# Nanobody design against a Bacillales pullulanase

The starting design was a 118-residue nanobody (VHH) with no reliably predicted position on its target, a sequence from a Bacillales pullulanase. All structures and outcomes here came from computation, and none was measured.

Target sequence: MEIKEVKVDKIKDPFGILSGQRYEFLLNVEVDEEDELFTPSGLYVRVVYAAAAEGSDSRIVTHEIRERGTDKVLDFELEEEELAEFAAFCSAHVAESDKK

Starting nanobody: QVQLQESGGGLVQAGGSLRLSCAASAADFSKLDMGWYRQAPGKERAAAAAAYPFLGPVAADSVKGRFTISRDNAKNTVYLQMNSLKPEDTAVYYCAAFDYDGGPAFYWGQGTQVTVSS

This is the structural model for those sequences.
Amino acid sequence: MEIKEVKVDKIKDPFGILSGQRYEFLLNVEVDEEDELFTPSGLYVRVVYAAAAEGSDSRIVTHEIRERGTDKVLDFELEEEELAEFAAFCSAHVAESDKK
Amino acid sequence: QVQLQESGGGLVQAGGSLRLSCAASAADFSKLDMGWYRQAPGKERAAAAAAYPFLGPVAADSVKGRFTISRDNAKNTVYLQMNSLKPEDTAVYYCAAFDYDGGPAFYWGQGTQVTVSS
């Protein structure tokens, strides 16, 4: 699974209940045509990423694999190695969202 | 524009459980940020739990593991399941909604009393 494009947005917390900032990443990905996940319209992964804060390390809070065009959530999950790769990717790209 | 009505408060013994409900009157409930605040005697109102459409349920550290917020968008209702209650949880519990799209505004219920006896 290869990350191609990224969109990142800050998640609002009007009640002030979250420790630290949350980000929504939409990560366009490619898989081999032989993969069970393959679809002609393509895939993206929606990741909720928590930046490090008091008493908490940075982490992926949740993720979903979705079909592009339909936004249908597919019944598959990232493997542990893929989650680690995506966490590192999100950590590296948080600063781009903060430049607003 | 948004009206909120809490129910389910009352008196309960320490270690017990209670479930609060909040019925909302809103044009598009599924887009509202919903939450519960509480105010103990002599204290400032504080957020206890929130159910964000975009992020899902979260709880404040002081009640994490004991309180669980949930929502039923089909019924325009949010719930607060309170387990392992302590005397320190005694407070008025307020349902709250935040409507980002309607000109940023908070909406509040009238509150429901929860009293936890030792």

Residues are numbered sequentially along each chain, without an antibody numbering scheme.

## 1. M34Y, L55A and A96N

The predicted effect of M34Y in CDR1, L55A in CDR2 and A96N in CDR3 was weaker binding than the starting design. Neither molecule settled into a dependable pose, so contacts could not explain the decline.

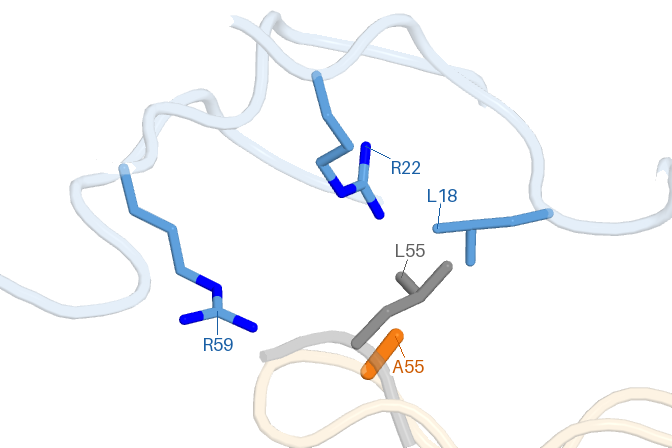
L55A near target L18, R22 and R59, with the old binder laid onto the new pose; in close-ups, old side chains are gray, new ones orange and target residues blue. Here and below, any dashes link polar atoms that lie close in one sampled model; only those that persist from model to model count as bonds in the text.

## 2. F98Y

In silico, the affinity of the CDR3 mutant F98Y was on par with the starting design. The tyrosine rested against target P14 and F15, where no placement had been certain before, but the change was not kept.

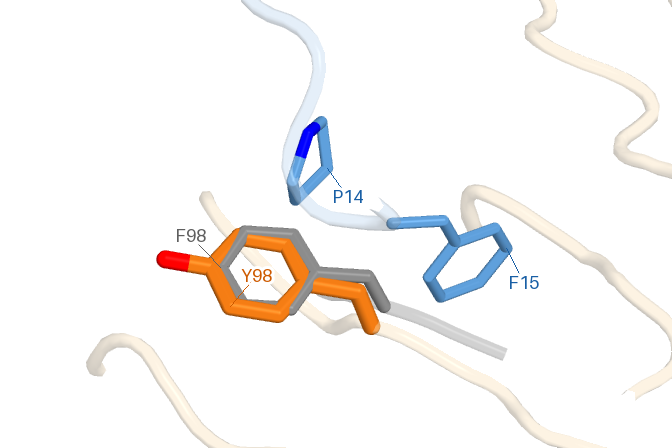
F98Y beside target P14 and F15.

## 3. F54K

With F54K in CDR2, the binder was predicted to hold the target far more firmly. A defined pose emerged, in which K54 lay against target E24 and formed a salt bridge with it, while its backbone hydrogen-bonded to target R46. The charge pairing, impossible for phenylalanine, probably anchored the loop. This became the best design so far.

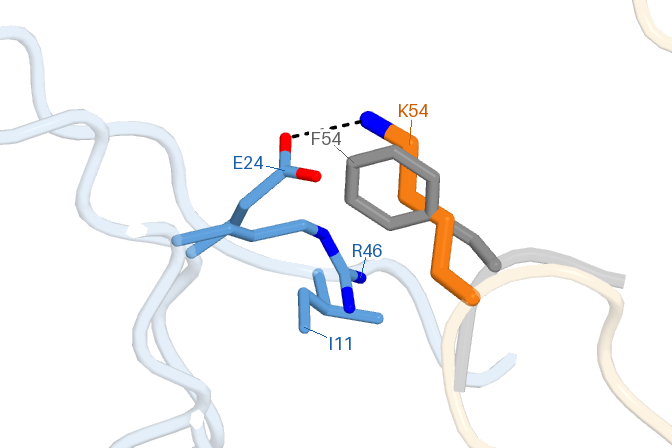
F54K with target I11, E24 and R46.

## 4. F98Y

Bearing F98Y alongside K54, the binder was expected to bind with about the same strength. F98 had touched target P14; Y98 also reached F15, and binder Y100 gained contact with P14. Either aromatic ring apparently suited this nonpolar patch, and the change was set aside.

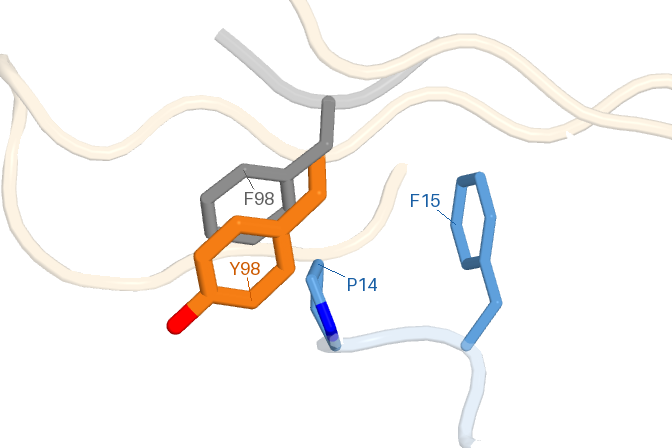
F98Y against target P14 and F15.

## 5. Y100L

The CDR3 mutant Y100L was modelled to bind about as strongly as the best design so far. Leucine lay against target K12 as tyrosine had, and binder D33 picked up F15. The lysine contact seemed to need no aromatic ring. Y100 stayed.

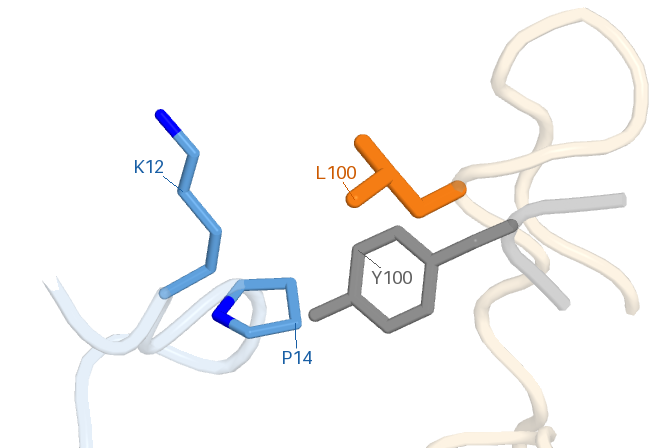
Y100L near target K12 and P14.

## 6. F98Y, A105R and F106I

Making F98Y, A105R and F106I together in CDR3 gave a binder predicted to outperform the best design so far. Y98 added target F15 to its P14 contact, while I106 gave up the hold F106 had on both. Position 105 made no lasting contact before or after. Elsewhere, binder A47 gained F15 and Y100 gained P14, while A50, Y52 and A60 lost target I17.

F98Y alone had been neutral, so the gain probably involved the other changes, though no single one could be credited. All three were carried forward.

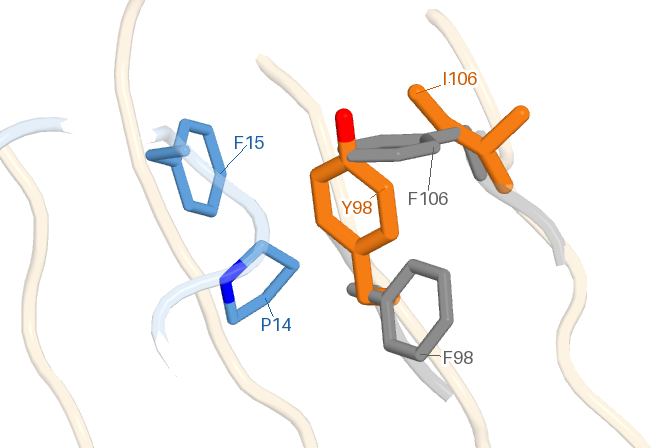
F98Y and F106I around target P14 and F15.

## 7. A50V, Y52T, A59T and Y98N

The computed effect of A50V, Y52T and A59T in CDR2, with Y98N, was a large reduction in binding. No reliable pose remained. Previously, A50 had touched target F15, A59 had grazed I17, and Y98 had covered P14 and F15. Y52 had lain along target D13, P14 and F15, hydrogen-bonding to D13 and the F15 backbone. Removing both rings plausibly stripped away much of the fit to this loop.

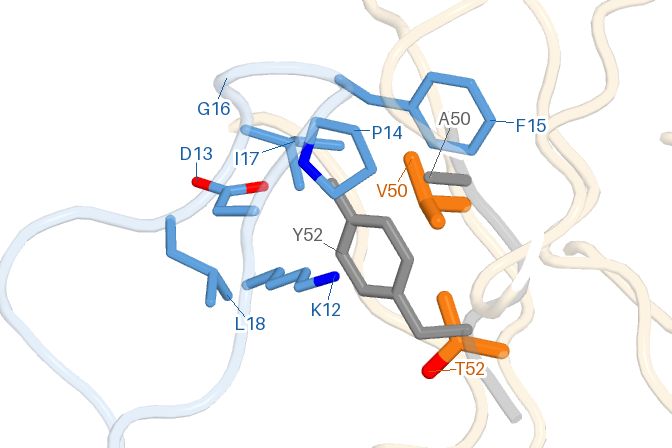
Y52T and A50V beside the target loop from K12 to L18.

## 8. Y52F, K54G and P57A

In silico, affinity fell sharply with the CDR2 changes Y52F, K54G and P57A. The pose became uncertain. Phenylalanine lacked the hydroxyl that Y52 could offer for hydrogen bonding, and glycine could not pair with target E24; either loss might have been responsible. P57 had made no steady contact, but may have stiffened the loop.

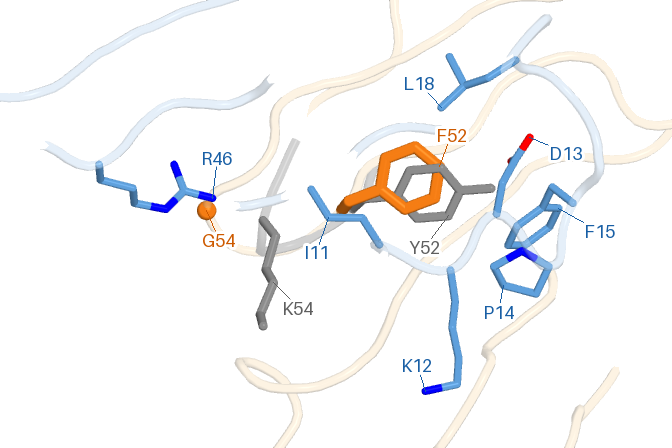
Y52F and K54G near target D13, F15 and R46, with the mutant laid onto the earlier design's pose.

## 9. D33W, A50W, Y52V and K54W

With D33W in CDR1 plus A50W, Y52V and K54W, the modelled binder held the target far less firmly. It again had no dependable pose. Tryptophans replaced D33, which had touched target P14, and A50, which had touched F15, possibly crowding the loop. The side chains that had bonded to target D13 and E24 were also gone.

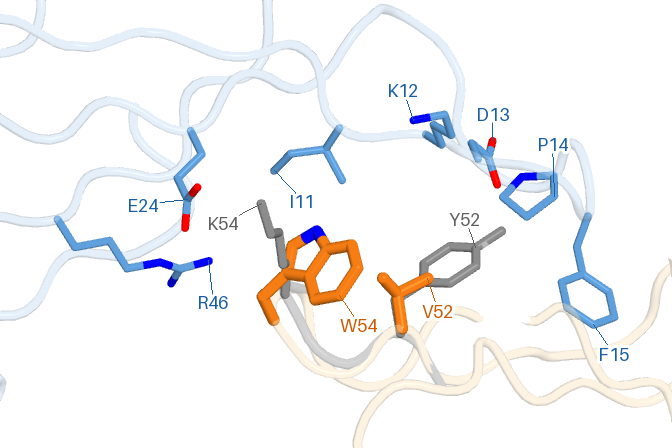
K54W and Y52V near target D13, F15, E24 and R46, with the mutant laid onto the earlier design's pose.

## 10. K31E, L55I, D99S and I106D

Bearing K31E, L55I, D99S and I106D, the binder was predicted to bind more strongly. Positions 31 in CDR1 and 99 and 106 in CDR3 had no steady target contact in either design. I55 kept leucine's contacts with target I11 and R22 but lost V48. Binder Y52 gained target I17 and L18, and A60 regained I17, while D33 and Y100 drew back from P14.

Closer seating on the loop's hydrophobic end may have helped, as might the more negative charge near a site containing lysine and arginines. The four changes were kept together in the new best design so far.

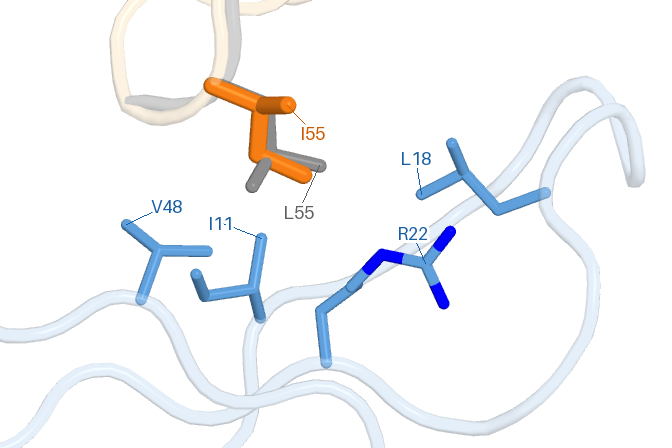
L55I among target I11, L18, R22 and V48.

## 11. A50V, A96D and Y98G

The mutant with A50V, A96D and Y98G was computed to bind far less strongly than the best design so far. V50 reached target I17 as well as F15, but G98 only brushed P14 and F15, which tyrosine had covered. D96 put a charge against F15 in place of a methyl group, probably a poor match. Binder Y52 also lost its packing on P14 and F15 and its hydrogen bond to the F15 backbone.

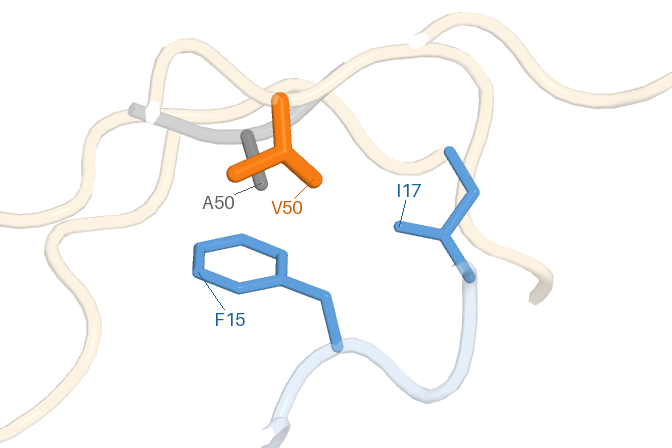
A50V beside target F15 and I17.

## 12. D33Q, G35A and A59L

Adding D33Q and G35A in CDR1, with A59L, left the best design so far much the better binder in the prediction. Q33 hydrogen-bonded to the target K12 backbone and pressed on P14 and F15, all of which D33 had only skimmed. A35 met F15 more fully than glycine had, while L59, like alanine, grazed I17.

However, binder A47 lost F15, and Y52 lost P14 and its bond to the F15 backbone. The added bulk may have shifted the target loop out of its seat.

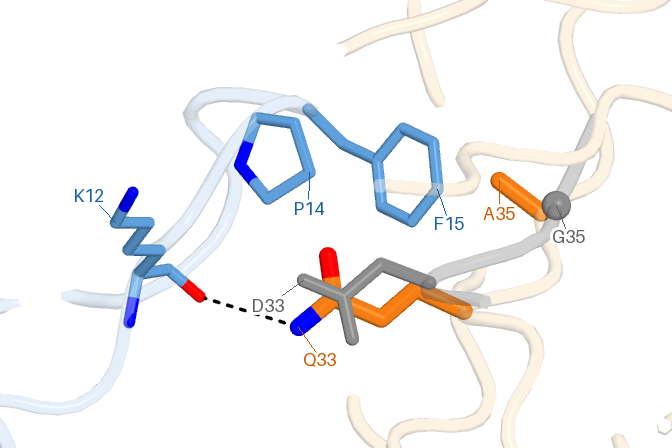
D33Q and G35A near target K12, P14 and F15.

## 13. Y52W, A96L and Y100F

The expected effect of Y52W, A96L and Y100F was a steep drop in binding. W52 gained target I11 and a hydrogen bond to the K12 backbone, but lost P14 and tyrosine's bonds to D13 and the F15 backbone. L96 still touched F15, and F100 added P14 to its K12 contact. Binder D33 and I55 gained contacts, while V58 lost target I17. The extra packing seemed a poor substitute for the Y52 bonds, although L96 may also have crowded F15.

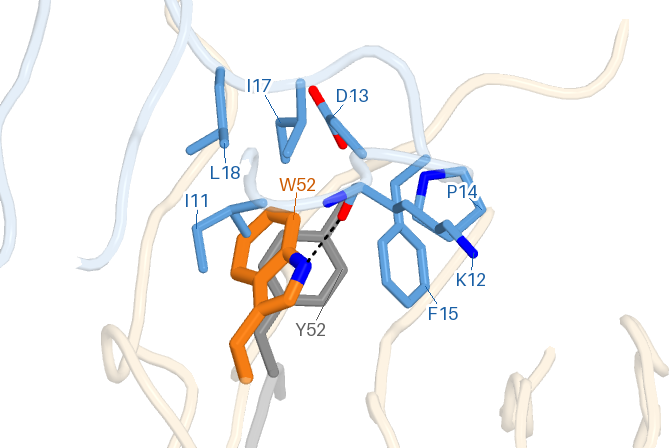
Y52W along the target loop, including K12, D13 and F15.

## 14. A50L

In silico, A50L alone lowered affinity greatly. Alanine had touched only target F15; leucine also reached I17 and L18. Meanwhile, binder Y52 lost both of those residues and V58 lost I17. The larger side chain apparently displaced its neighbours, consistent with the poor showing of the mutants containing V50 or W50.

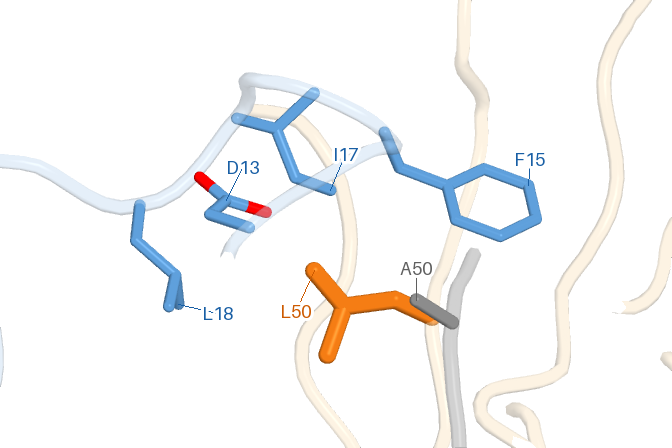
A50L with target D13, F15, I17 and L18.

## 15. D33E, I55S, A96K and Y98F

With D33E, I55S, A96K and Y98F, the binder's predicted hold was far weaker. No pose could be trusted. Serine removed the hydrophobic side chain that had met target I11 and R22, and lysine brought bulk and charge where A96 had met F15. These seemed likelier causes than lengthening the marginal D33 or restoring F98, which had earlier matched tyrosine.

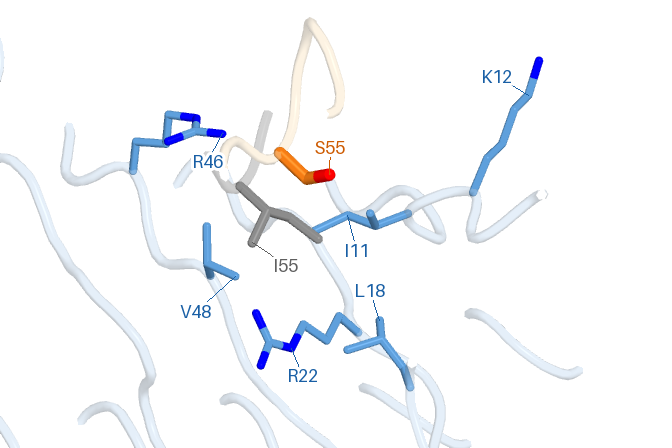
I55S near target I11, L18, R22 and V48.

## 16. D33F, M34V and K54D

Bearing D33F, M34V and K54D, the binder was modelled to bind less strongly. F33 packed against target K12 and P14, which aspartate had skimmed, and V34 grazed F15 as methionine had. D54 kept the backbone hydrogen bond to target R46 but lost the E24 salt bridge, plausibly because like charges repel. Binder I55 traded target R22 for V48, and Y52 lost I17 and L18.

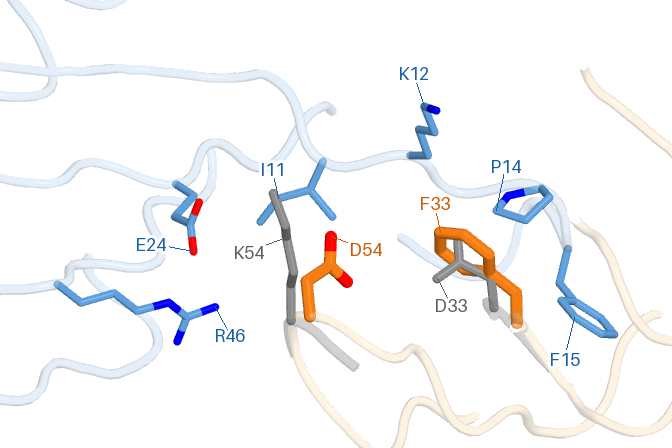
K54D and D33F with target K12, P14, E24 and R46.

## What this target wants from a binder

The best design overall was mutant 10, carrying K31E, F54K, L55I, F98Y, D99S, A105R and F106D relative to the start. It was predicted to bind far better than the starting design, with moderate confidence in its interface.

Final nanobody: QVQLQESGGGLVQAGGSLRLSCAASAADFSELDMGWYRQAPGKERAAAAAAYPKIGPVAADSVKGRFTISRDNAKNTVYLQMNSLKPEDTAVYYCAAYSYDGGPRDYWGQGTQVTVSS

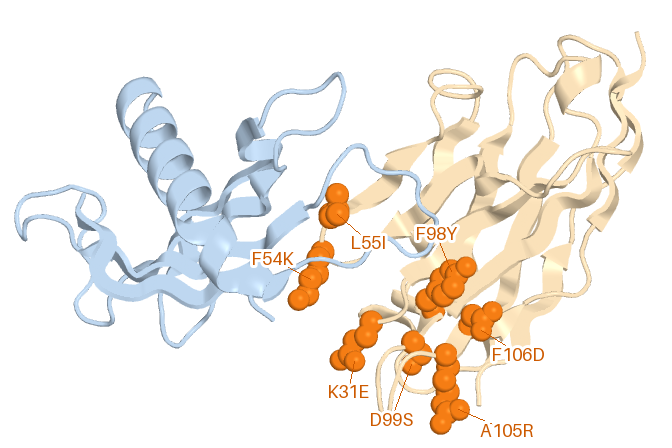
The whole final complex, with the target pale blue, the binder pale orange and side chains that differ from the start as orange spheres.

The predictions favored a binder that cradled the target loop from I11 to L18. Target F15 was central, surrounded by binder Y37, A47, A50, Y52, A96 and Y98. Binder V58 and A60 met I17, and I55 met I11 and strand residue R22.

The clearest preferences, each shown by a single change, were lysine at binder position 54, opposite target E24, and a small alanine at 50. Combined changes also pointed to tyrosine at 52 for its hydrogen bonds, a branched hydrophobic residue at 55, alanine at 96 and an aromatic ring at 98. Position 100 accepted tyrosine or leucine against target K12.

The predictions argued against losing the positive charge at 54, replacing Y52, or adding bulk or charge around target F15. New contacts that came at the expense of those made by Y52 repeatedly accompanied weaker predicted binding.